The target is a transposase family protein from Bacillales, or possibly one domain of it. Its binding site combines strand residues with loops bearing hydrophobic and acidic side chains.

Target sequence: MYKQFTTDLVHLPSFELGEIYKMNGVWEIQLIPRQQSFICPLCFQKSVNHARPKERVLKHLFIPTHGLIYVRVPVYRQRCDDCGISWSVEWPGIPQRGKVTNRFKEMVIQECKGNTFQSVSKKTGISPSTITHWFYQE

Starting minibinder, 90 residues: NREEDERIDREIKELGQNLGQAMKLVRKPGGLTEAARQKALRLLREVLAAAQELLRRAEAAPEPDEQRIVNLKQMIRYLKILIREGEAAA

Here is the predicted structure of the unmutated complex.
């Protein structure tokens, strides 16, 4: 029951939650993908792993008790030998680059509507210049 | 619903097969030729339009499959790159 509640709170639909650990004073949630085989975007045949899976660690949640919650997202690099291409698997809510999920970025922008960029920067660890760029893109 | 999702998946698979045919024309070196390149570009543009329509249908579903949407968007980005490269080679 508590695992289902935590899964709903995290709300990353391509994943189930794996282990939850505290590392270096912060909480990290391992994400386990529901899908583990992939298709070439050019020929639509099954692709193969190009390299061993890696992980990205991204900010995902901010708890009002001043805790940042990170997620460990698998990175699958795929190759299709028939088409001669390689690509990285994409997940909903996970940007191609950077150190935050889309949900975390949106939360930061919303916080800035009622707080200074400096106070939001202190709470979230996002630099004021990055916050400025995010806010004015909206 | 589930039947529309299955139709979308089948249409995506058919689209990938057509794309594979176009890719063989674009990547063949040397003797294939401005005519073959133009035929491949026409096919790629048709595949792109179909993929964009499939994306619209997938996004309009009552319970959208977010992973399918991400996959279609990735396909569309790749198609646009291939078309741009094919046009630049002229």
């Amino acid at each position: 029951m508590y695992k289902q509640f935590t899964t709903d709170l995290v709300h990353l639909p391509s994943f189930e939650l794996g282990e939850i650990y505290k590392m270096n004073g912060v909480w990290e949630i391992q994400l386990i993908p529901r899908q583990q085989s992939f298709i070439c975007p050019l020929c639509f045949q099954k692709s193969v792993n190009h390299a061993r899976p890696k992980e990205r660690v991204l900010k995902h949640l901010f708890i009002p008790t001043h805790g940042l919650i990170y997620v460990r997202v698998p990175v699958y690099r795929q190759r299709c030998d028939d088409c001669g291409i390689s690509w990285s698997v994409e997940w909903p809510g996970i940007p191609q680059r950077g150190k935050v999920t889309n949900r975390f970025k949106e939360m930061v922008i919303q916080e800035c509507k009622g707080n200074t960029f400096q106070s939001v920067s202190k709470k979230t660890g996002i630099s004021p210049s990055t916050i400025t760029h995010w806010f004015y893109q909206e | 619903n589930r039947e529309e999702d299955e139709r979308i998946d089948r249409e995506i698979k058919e689209l990938g097969q057509n794309l594979g045919q176009a890719m063989k024309l674009v990547r063949k070196p040397g003797g294939l030729t401005e005519a073959a390149r133009q035929k491949a570009l026409r096919l790629l543009r048709e595949v792109l339009a179909a993929a964009q329509e499939l994306l619209r249908r997938a996004e309009a579903a009552p319970e959208p499959d977010e992973q399918r949407i991400v996959n279609l968007k990735q396909m569309i980005r790749y198609l646009k790159i291939l078309i741009r490269e094919g046009e630049a080679a002229a």

The binder's first and third helices initially cover target Leu42 and Phe44, and the third also reaches target Ser88, Glu90 and Pro92. All structures, and all verdicts on binding, are computed rather than measured. Each candidate is made from the best design so far, called the parent, and compared with it.

## Candidate 1

Binder Lys13, Lys28 and Ala40 make no lasting target contact. Does predicted binding go down after K13Y/K28R/A40L?

Result: No, it goes up, and this becomes the parent. Tyr13 grazes target Phe44. Binder Gln17 gains a hydrogen bond to the backbone of target Cys43, binder Lys24 meets target Asp82, and binder Arg27 nears the like-charged target Arg79. Aromatic contact may help, but no edit is isolated.

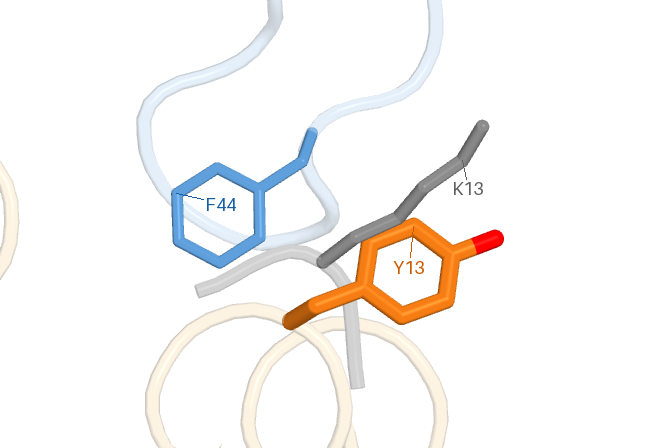
K13Y beside target Phe44, with the old side chain gray, the new one orange and target residues blue. Throughout, dashed lines are the polar contacts of just the one model drawn; the discussion ignores those that don't recur across predictions.

## Candidate 2

Binder Gln67 hydrogen-bonds to target Ser14 and the Glu90 backbone and rests on Pro92, while binder Leu82 brushes target Leu42. Does Q67N/L82Y improve affinity?

Result: No, predicted affinity is far poorer, and no reliable pose emerges. The shorter asparagine may not reach glutamine's partners, though the bulky Tyr82 could also be responsible.

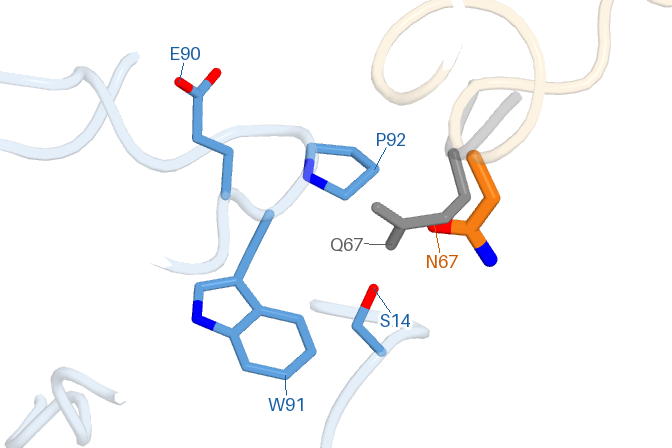
Q67N overlaid on the parent's pose, with target Ser14, Glu90, Trp91 and Pro92.

## Candidate 3

Q17S/Q67E alters the same Gln67, along with binder Gln17, which bonds to the backbone of target Cys43. Claim: this candidate binds better than the parent. Agree or disagree?

Result: Disagree; it is predicted to bind far worse and cannot be placed with confidence. Glutamate loses the amide's hydrogen-bond donor and may repel target Glu90, while serine may fall short of target Cys43.

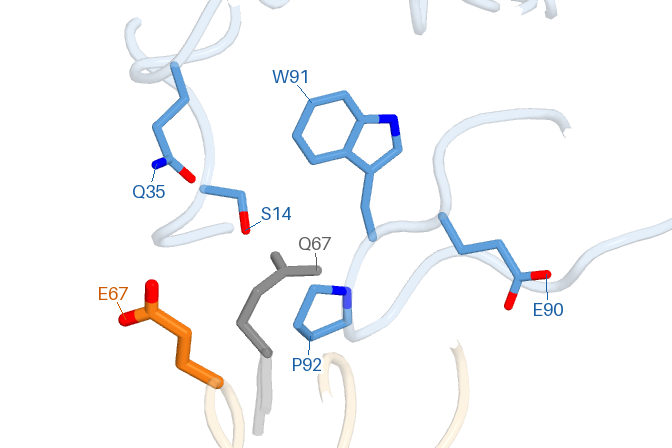
Q67E overlaid on the parent's pose, with target Ser14, Gln35, Glu90, Trp91 and Pro92.

## Candidate 4

Binder Pro29, in the first helix, has no regular target partner. Does P29A weaken or strengthen the association?

Result: It strengthens the predicted association and is carried forward. Ala29 finds no partner either, and binder Leu19 loosens against target Leu42, so contacts do not explain the gain. Alanine may simply suit the helix better than proline.

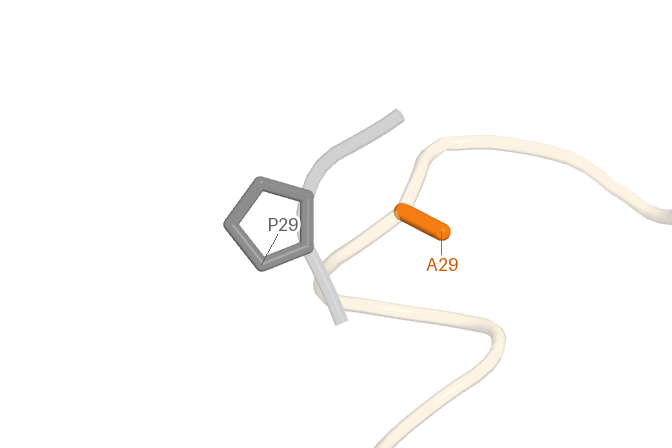
P29A, with no target residue close enough to draw.

## Candidate 5

Binder Leu19 now only grazes target Leu42, while binder Glu6 and Leu43 lie off the interface. How does E6R/L19F/L43I alter the interaction?

Result: The modelled interaction is greatly diminished. Phe19 lies against target Leu42 and Cys83, but binder Met23 leaves Cys83, and binder Lys24 loses its packing and backbone hydrogen bond with target Asp82. The ring may displace these neighbours, though the other edits could contribute.

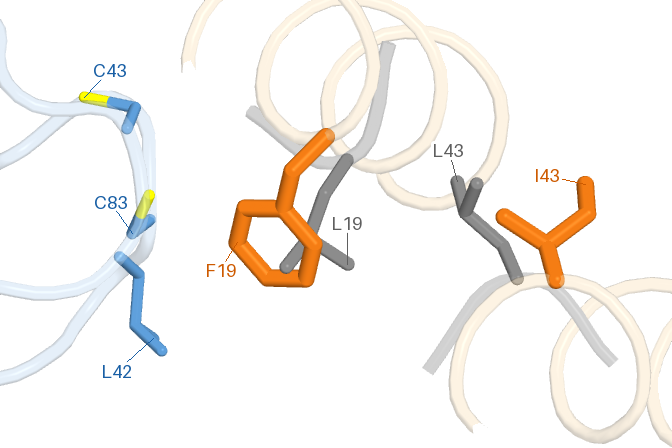
L19F/L43I, with target Leu42, Cys43 and Cys83.

## Candidate 6

Binder Lys80, in the third helix, does not steadily touch the target. Does binding go down after K80E?

Result: No, predicted binding stays about level, and the parent is kept. Glu80 also lacks a target partner, which probably explains why reversing the charge matters little.

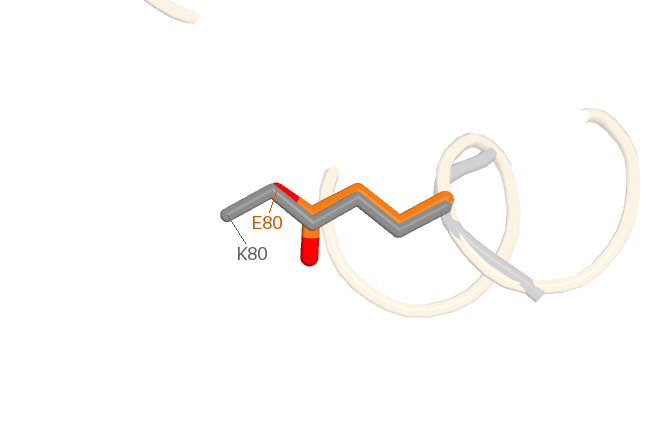
K80E, with no target residue near enough to show.

## Candidate 7

Binder Tyr78 rests against target Leu42, Ile85 and Trp87 and hydrogen-bonds to the Ser86 backbone. Binder Leu19 skims target Leu42, and binder Leu25 has no stable contact. Does L19F/L25R/Y78V give better affinity?

Result: No, computed affinity is far poorer. The pose shifts: Arg25 meets target Pro41 and Trp87, Phe19 and Val78 hold no contact, and binder Met23 and Lys24 release target Cys83 and Asp82. Losing tyrosine's ring and hydroxyl is one plausible cause among the three edits.

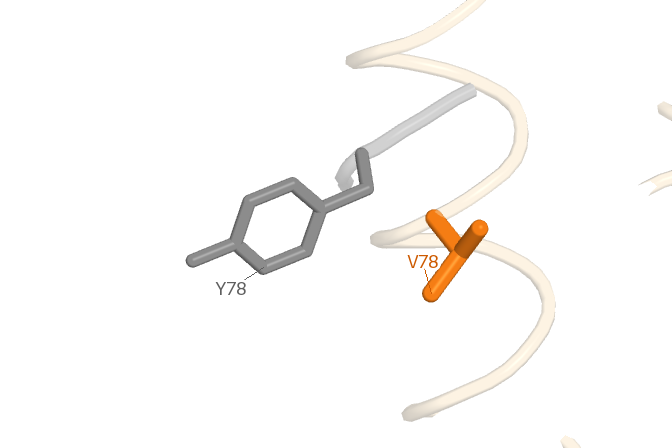
Y78V, with the parent overlaid on the candidate's pose and no target residue close enough to draw.

## Candidate 8

Binder Gln74 touches target Pro41 and Glu90 and hydrogen-bonds to Glu90 and the Ser88 backbone. Claim: Q74H makes a better binder. Agree or disagree?

Result: Disagree; predicted binding is far worse, with no dependable pose. Histidine's rigid ring probably cannot reproduce the hydrogen-bond geometry of glutamine's flexible side chain.

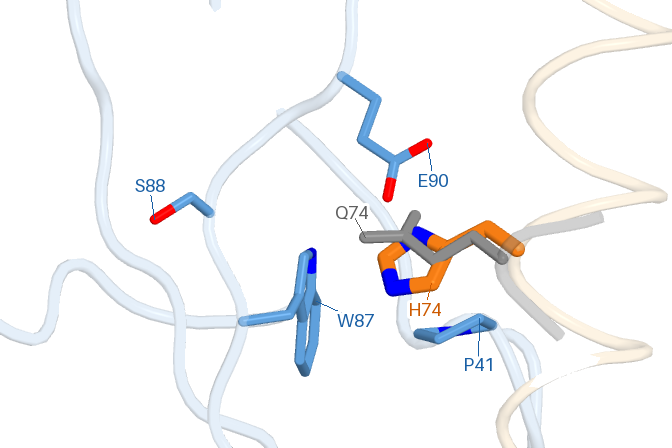
Q74H, with target Pro41, Trp87, Ser88 and Glu90.

## Candidate 9

Binder Leu19 lightly touches target Leu42. Does L19F alone weaken or strengthen the association?

Result: It greatly weakens the predicted association. Phe19 presses on target Leu42 and Cys83, while the backbone hydrogen bond between binder Lys24 and target Asp82 disappears. The extra bulk seems to buy local packing at the expense of the wider fit.

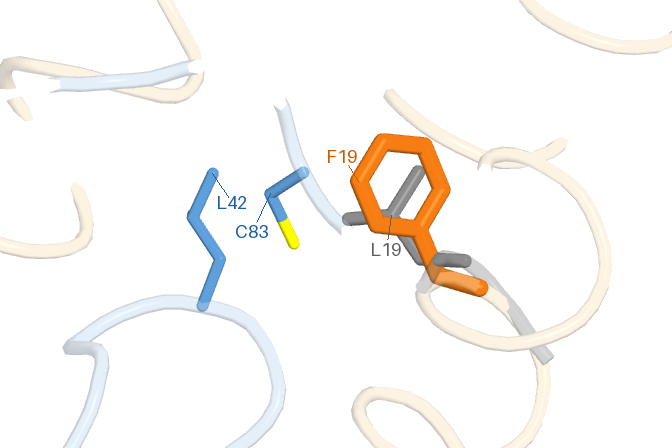
L19F, with target Leu42 and Cys83.

## Candidate 10

Binder Gln74 bonds to target Ser88 and Glu90, and binder Met75 nestles against target Pro41, Leu42 and Phe44. How does Q74R/M75W alter the interaction?

Result: The predicted interaction is sharply diminished, and the binder's placement is uncertain. Arginine could in principle pair with target Glu90, but either larger side chain may crowd the interface.

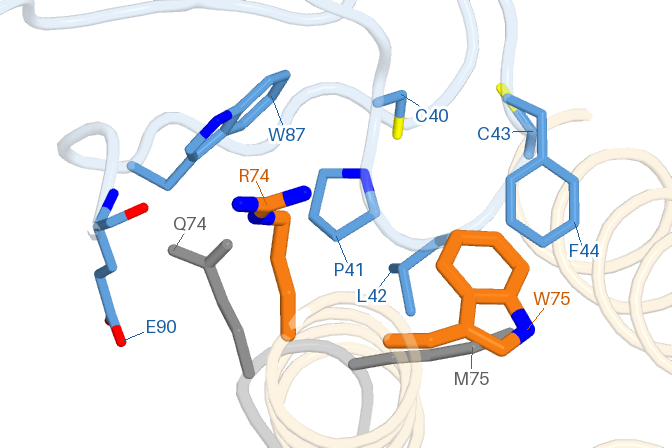
Q74R/M75W overlaid on the parent's pose, with target residues including Pro41, Leu42, Phe44 and Glu90.

## Candidate 11

Binder Arg27 lies against target Gly84, near the positive Arg79, and binder Gln74 bridges target Ser88 and Glu90. Does binding go down after R27M/Q74D?

Result: Yes, predicted binding falls steeply, leaving no trustworthy pose. The short, negative aspartate may miss glutamine's hydrogen bonds and repel target Glu90, although losing binder Arg27 may also matter.

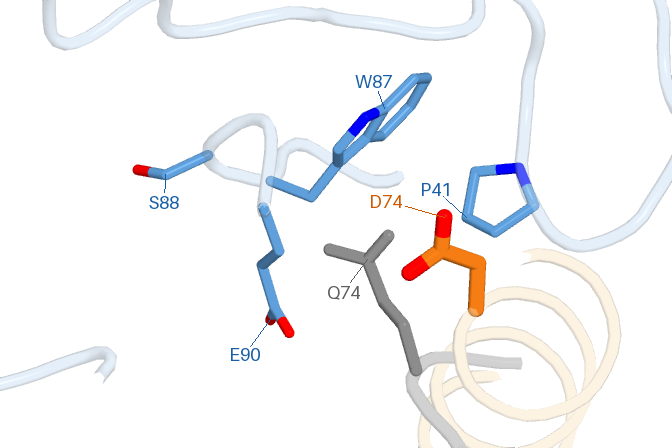
Q74D overlaid on the parent's pose, with target Pro41, Trp87, Ser88 and Glu90.

## Candidate 12

Binder Gly31 sits in a loop off the interface, and binder Leu79, in the third helix, leans on target Leu42. Does G31V/L79V give better affinity?

Result: Yes, predicted affinity is better, and this becomes the parent. Val31 makes no lasting contact, and Val79 only brushes target Leu42. Binder Met75 leaves target Pro41 and Leu42, while binder Arg27 gains a hydrogen bond to the backbone of target Asp82. The smaller Val79 may let the binder settle differently, or Val31 may stiffen its loop.

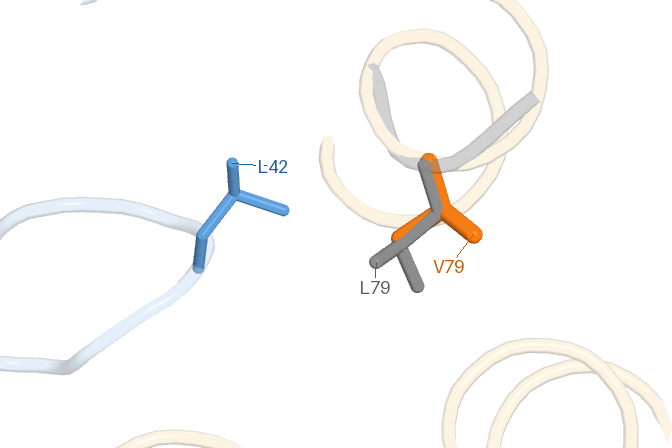
L79V, with target Leu42.

## Candidate 13

Binder Leu19 and Val79 both skim target Leu42, while binder Leu41, in the second helix, has no target partner. Claim: L19F/L41D/V79L improves on the parent. Agree or disagree?

Result: Disagree; modelled binding is far worse. Phe19 and Leu79 sit against target Leu42, and binder Met75 trades target Phe44 for Pro41 and Leu42. Binder Lys24 and Arg27 lose their hydrogen bonds to the backbone of target Asp82. Added bulk may pry that region apart, and Asp41 could disturb the binder's fold.

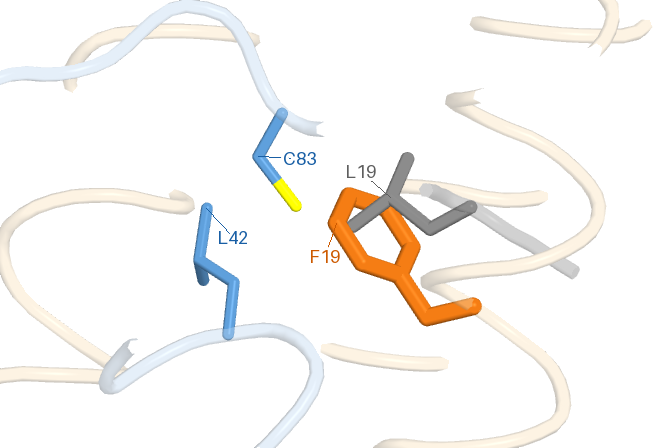
L19F, with target Leu42 and Cys83.

## Candidate 14

Neither binder Asn18, in the first helix, nor binder Pro64, in a loop, consistently touches the target. Does N18E/P64K weaken or strengthen the association?

Result: It does neither appreciably in the prediction, so the parent stays. The new side chains also lack target partners, probably leaving their charges little influence.

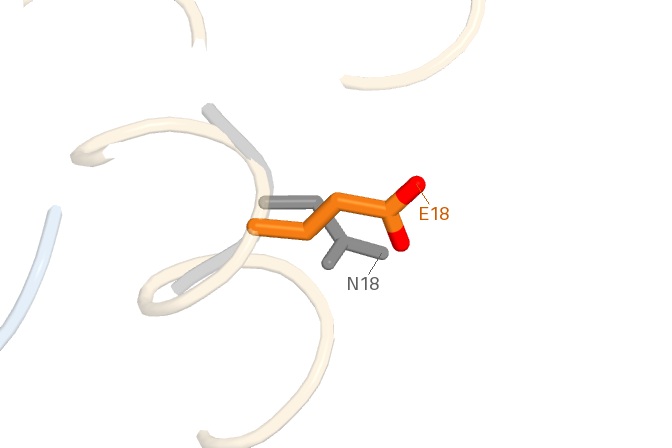
N18E, with no target residue near enough to show.

## Candidate 15

Binder Asn1, Leu41 and Ile81 all lack stable target contacts. How does N1S/L41D/I81A alter the interaction?

Result: The predicted interaction is diminished. The new residues remain off the interface and binder Leu19 gains packing against target Leu42, so contacts offer no clear explanation. Replacing hydrophobic helix residues with aspartate and alanine may loosen the binder's fold.

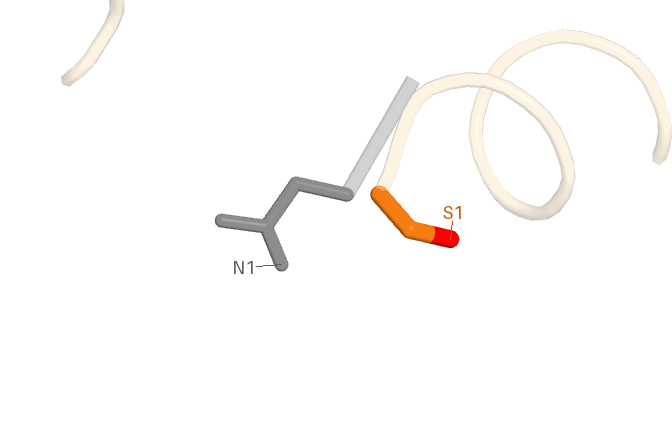
N1S, with no target residue close enough to draw.

## Candidate 16

Binder Leu19 still grazes target Leu42, now in a parent carrying Val31 and Val79. Does binding go down after L19F alone?

Result: Yes, predicted binding drops a long way. Phe19 rests on target Leu42, but binder Gln74 loses its hydrogen bond to target Glu90. The lost bond differs from that in candidate 9, suggesting that the ring upsets the binder's overall seating.

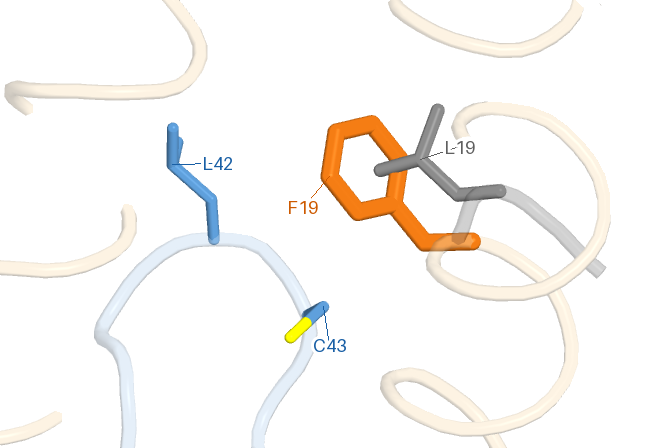
L19F, with the parent overlaid on the candidate's pose beside target Leu42 and Cys43.

## Candidate 17

Binder Gln17 brushes target Cys43, and binder Val70 covers target Glu90 and Pro92. Binder Arg77 forms a salt bridge with target Glu90 and hydrogen-bonds to Gln96. Does Q17K/V70T/R77M give better affinity?

Result: No, expected affinity is far poorer, and no convincing pose is found. Methionine cannot keep the salt bridge, and threonine adds polarity at a packing position. Either may hurt, as may Lys17.

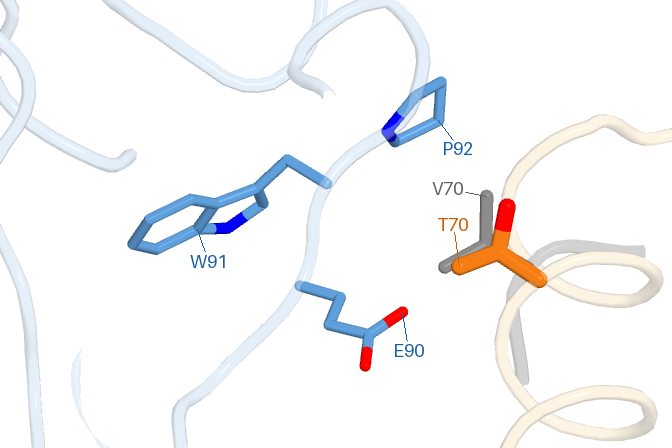
V70T overlaid on the parent's pose, with target Glu90, Trp91 and Pro92.

## What the target asks of a binder

The best design is candidate 12, which carries K13Y/K28R/P29A/G31V/A40L/L79V. It is predicted to bind far better than the start, with a confidently modelled interface.

Final sequence: NREEDERIDREIYELGQNLGQAMKLVRRAGVLTEAARQKLLRLLREVLAAAQELLRRAEAAPEPDEQRIVNLKQMIRYVKILIREGEAAA

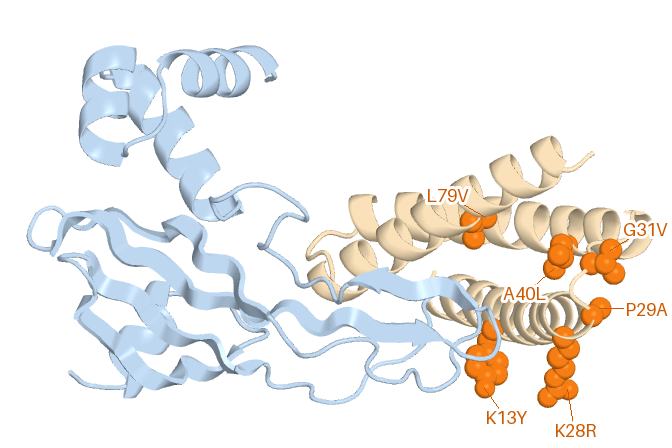
The final complex, with the target pale blue, the binder pale orange and side chains that differ from the start as orange spheres.

On the binder's third helix, the predictions favor Gln74 bonding to target Ser88 and Glu90, Gln67 bonding to that glutamate's backbone, and Arg77 pairing with its charge. They also favor a small hydrophobic Val70 over target Pro92 and an aromatic Tyr78 against target Leu42, Ile85 and Trp87. Of these binder positions, only 74 is tested by a single edit.

Binder Ile12, Tyr13 and Met75 give target Phe44 hydrophobic cover. Along the first helix, binder Met23 meets target Cys83, binder Lys24 forms a salt bridge and backbone hydrogen bond with target Asp82, and binder Arg27 bonds to the backbone of target Asp81 and Asp82.

The predictions disfavor phenylalanine at binder position 19, every tested replacement of Gln67 or Gln74 and, less certainly, Asp41. They tolerate new charges at binder positions 18, 64 and 80. At positions 19 and 79, they favor modest aliphatic side chains that touch target Leu42 lightly and leave the surrounding hydrogen bonds intact.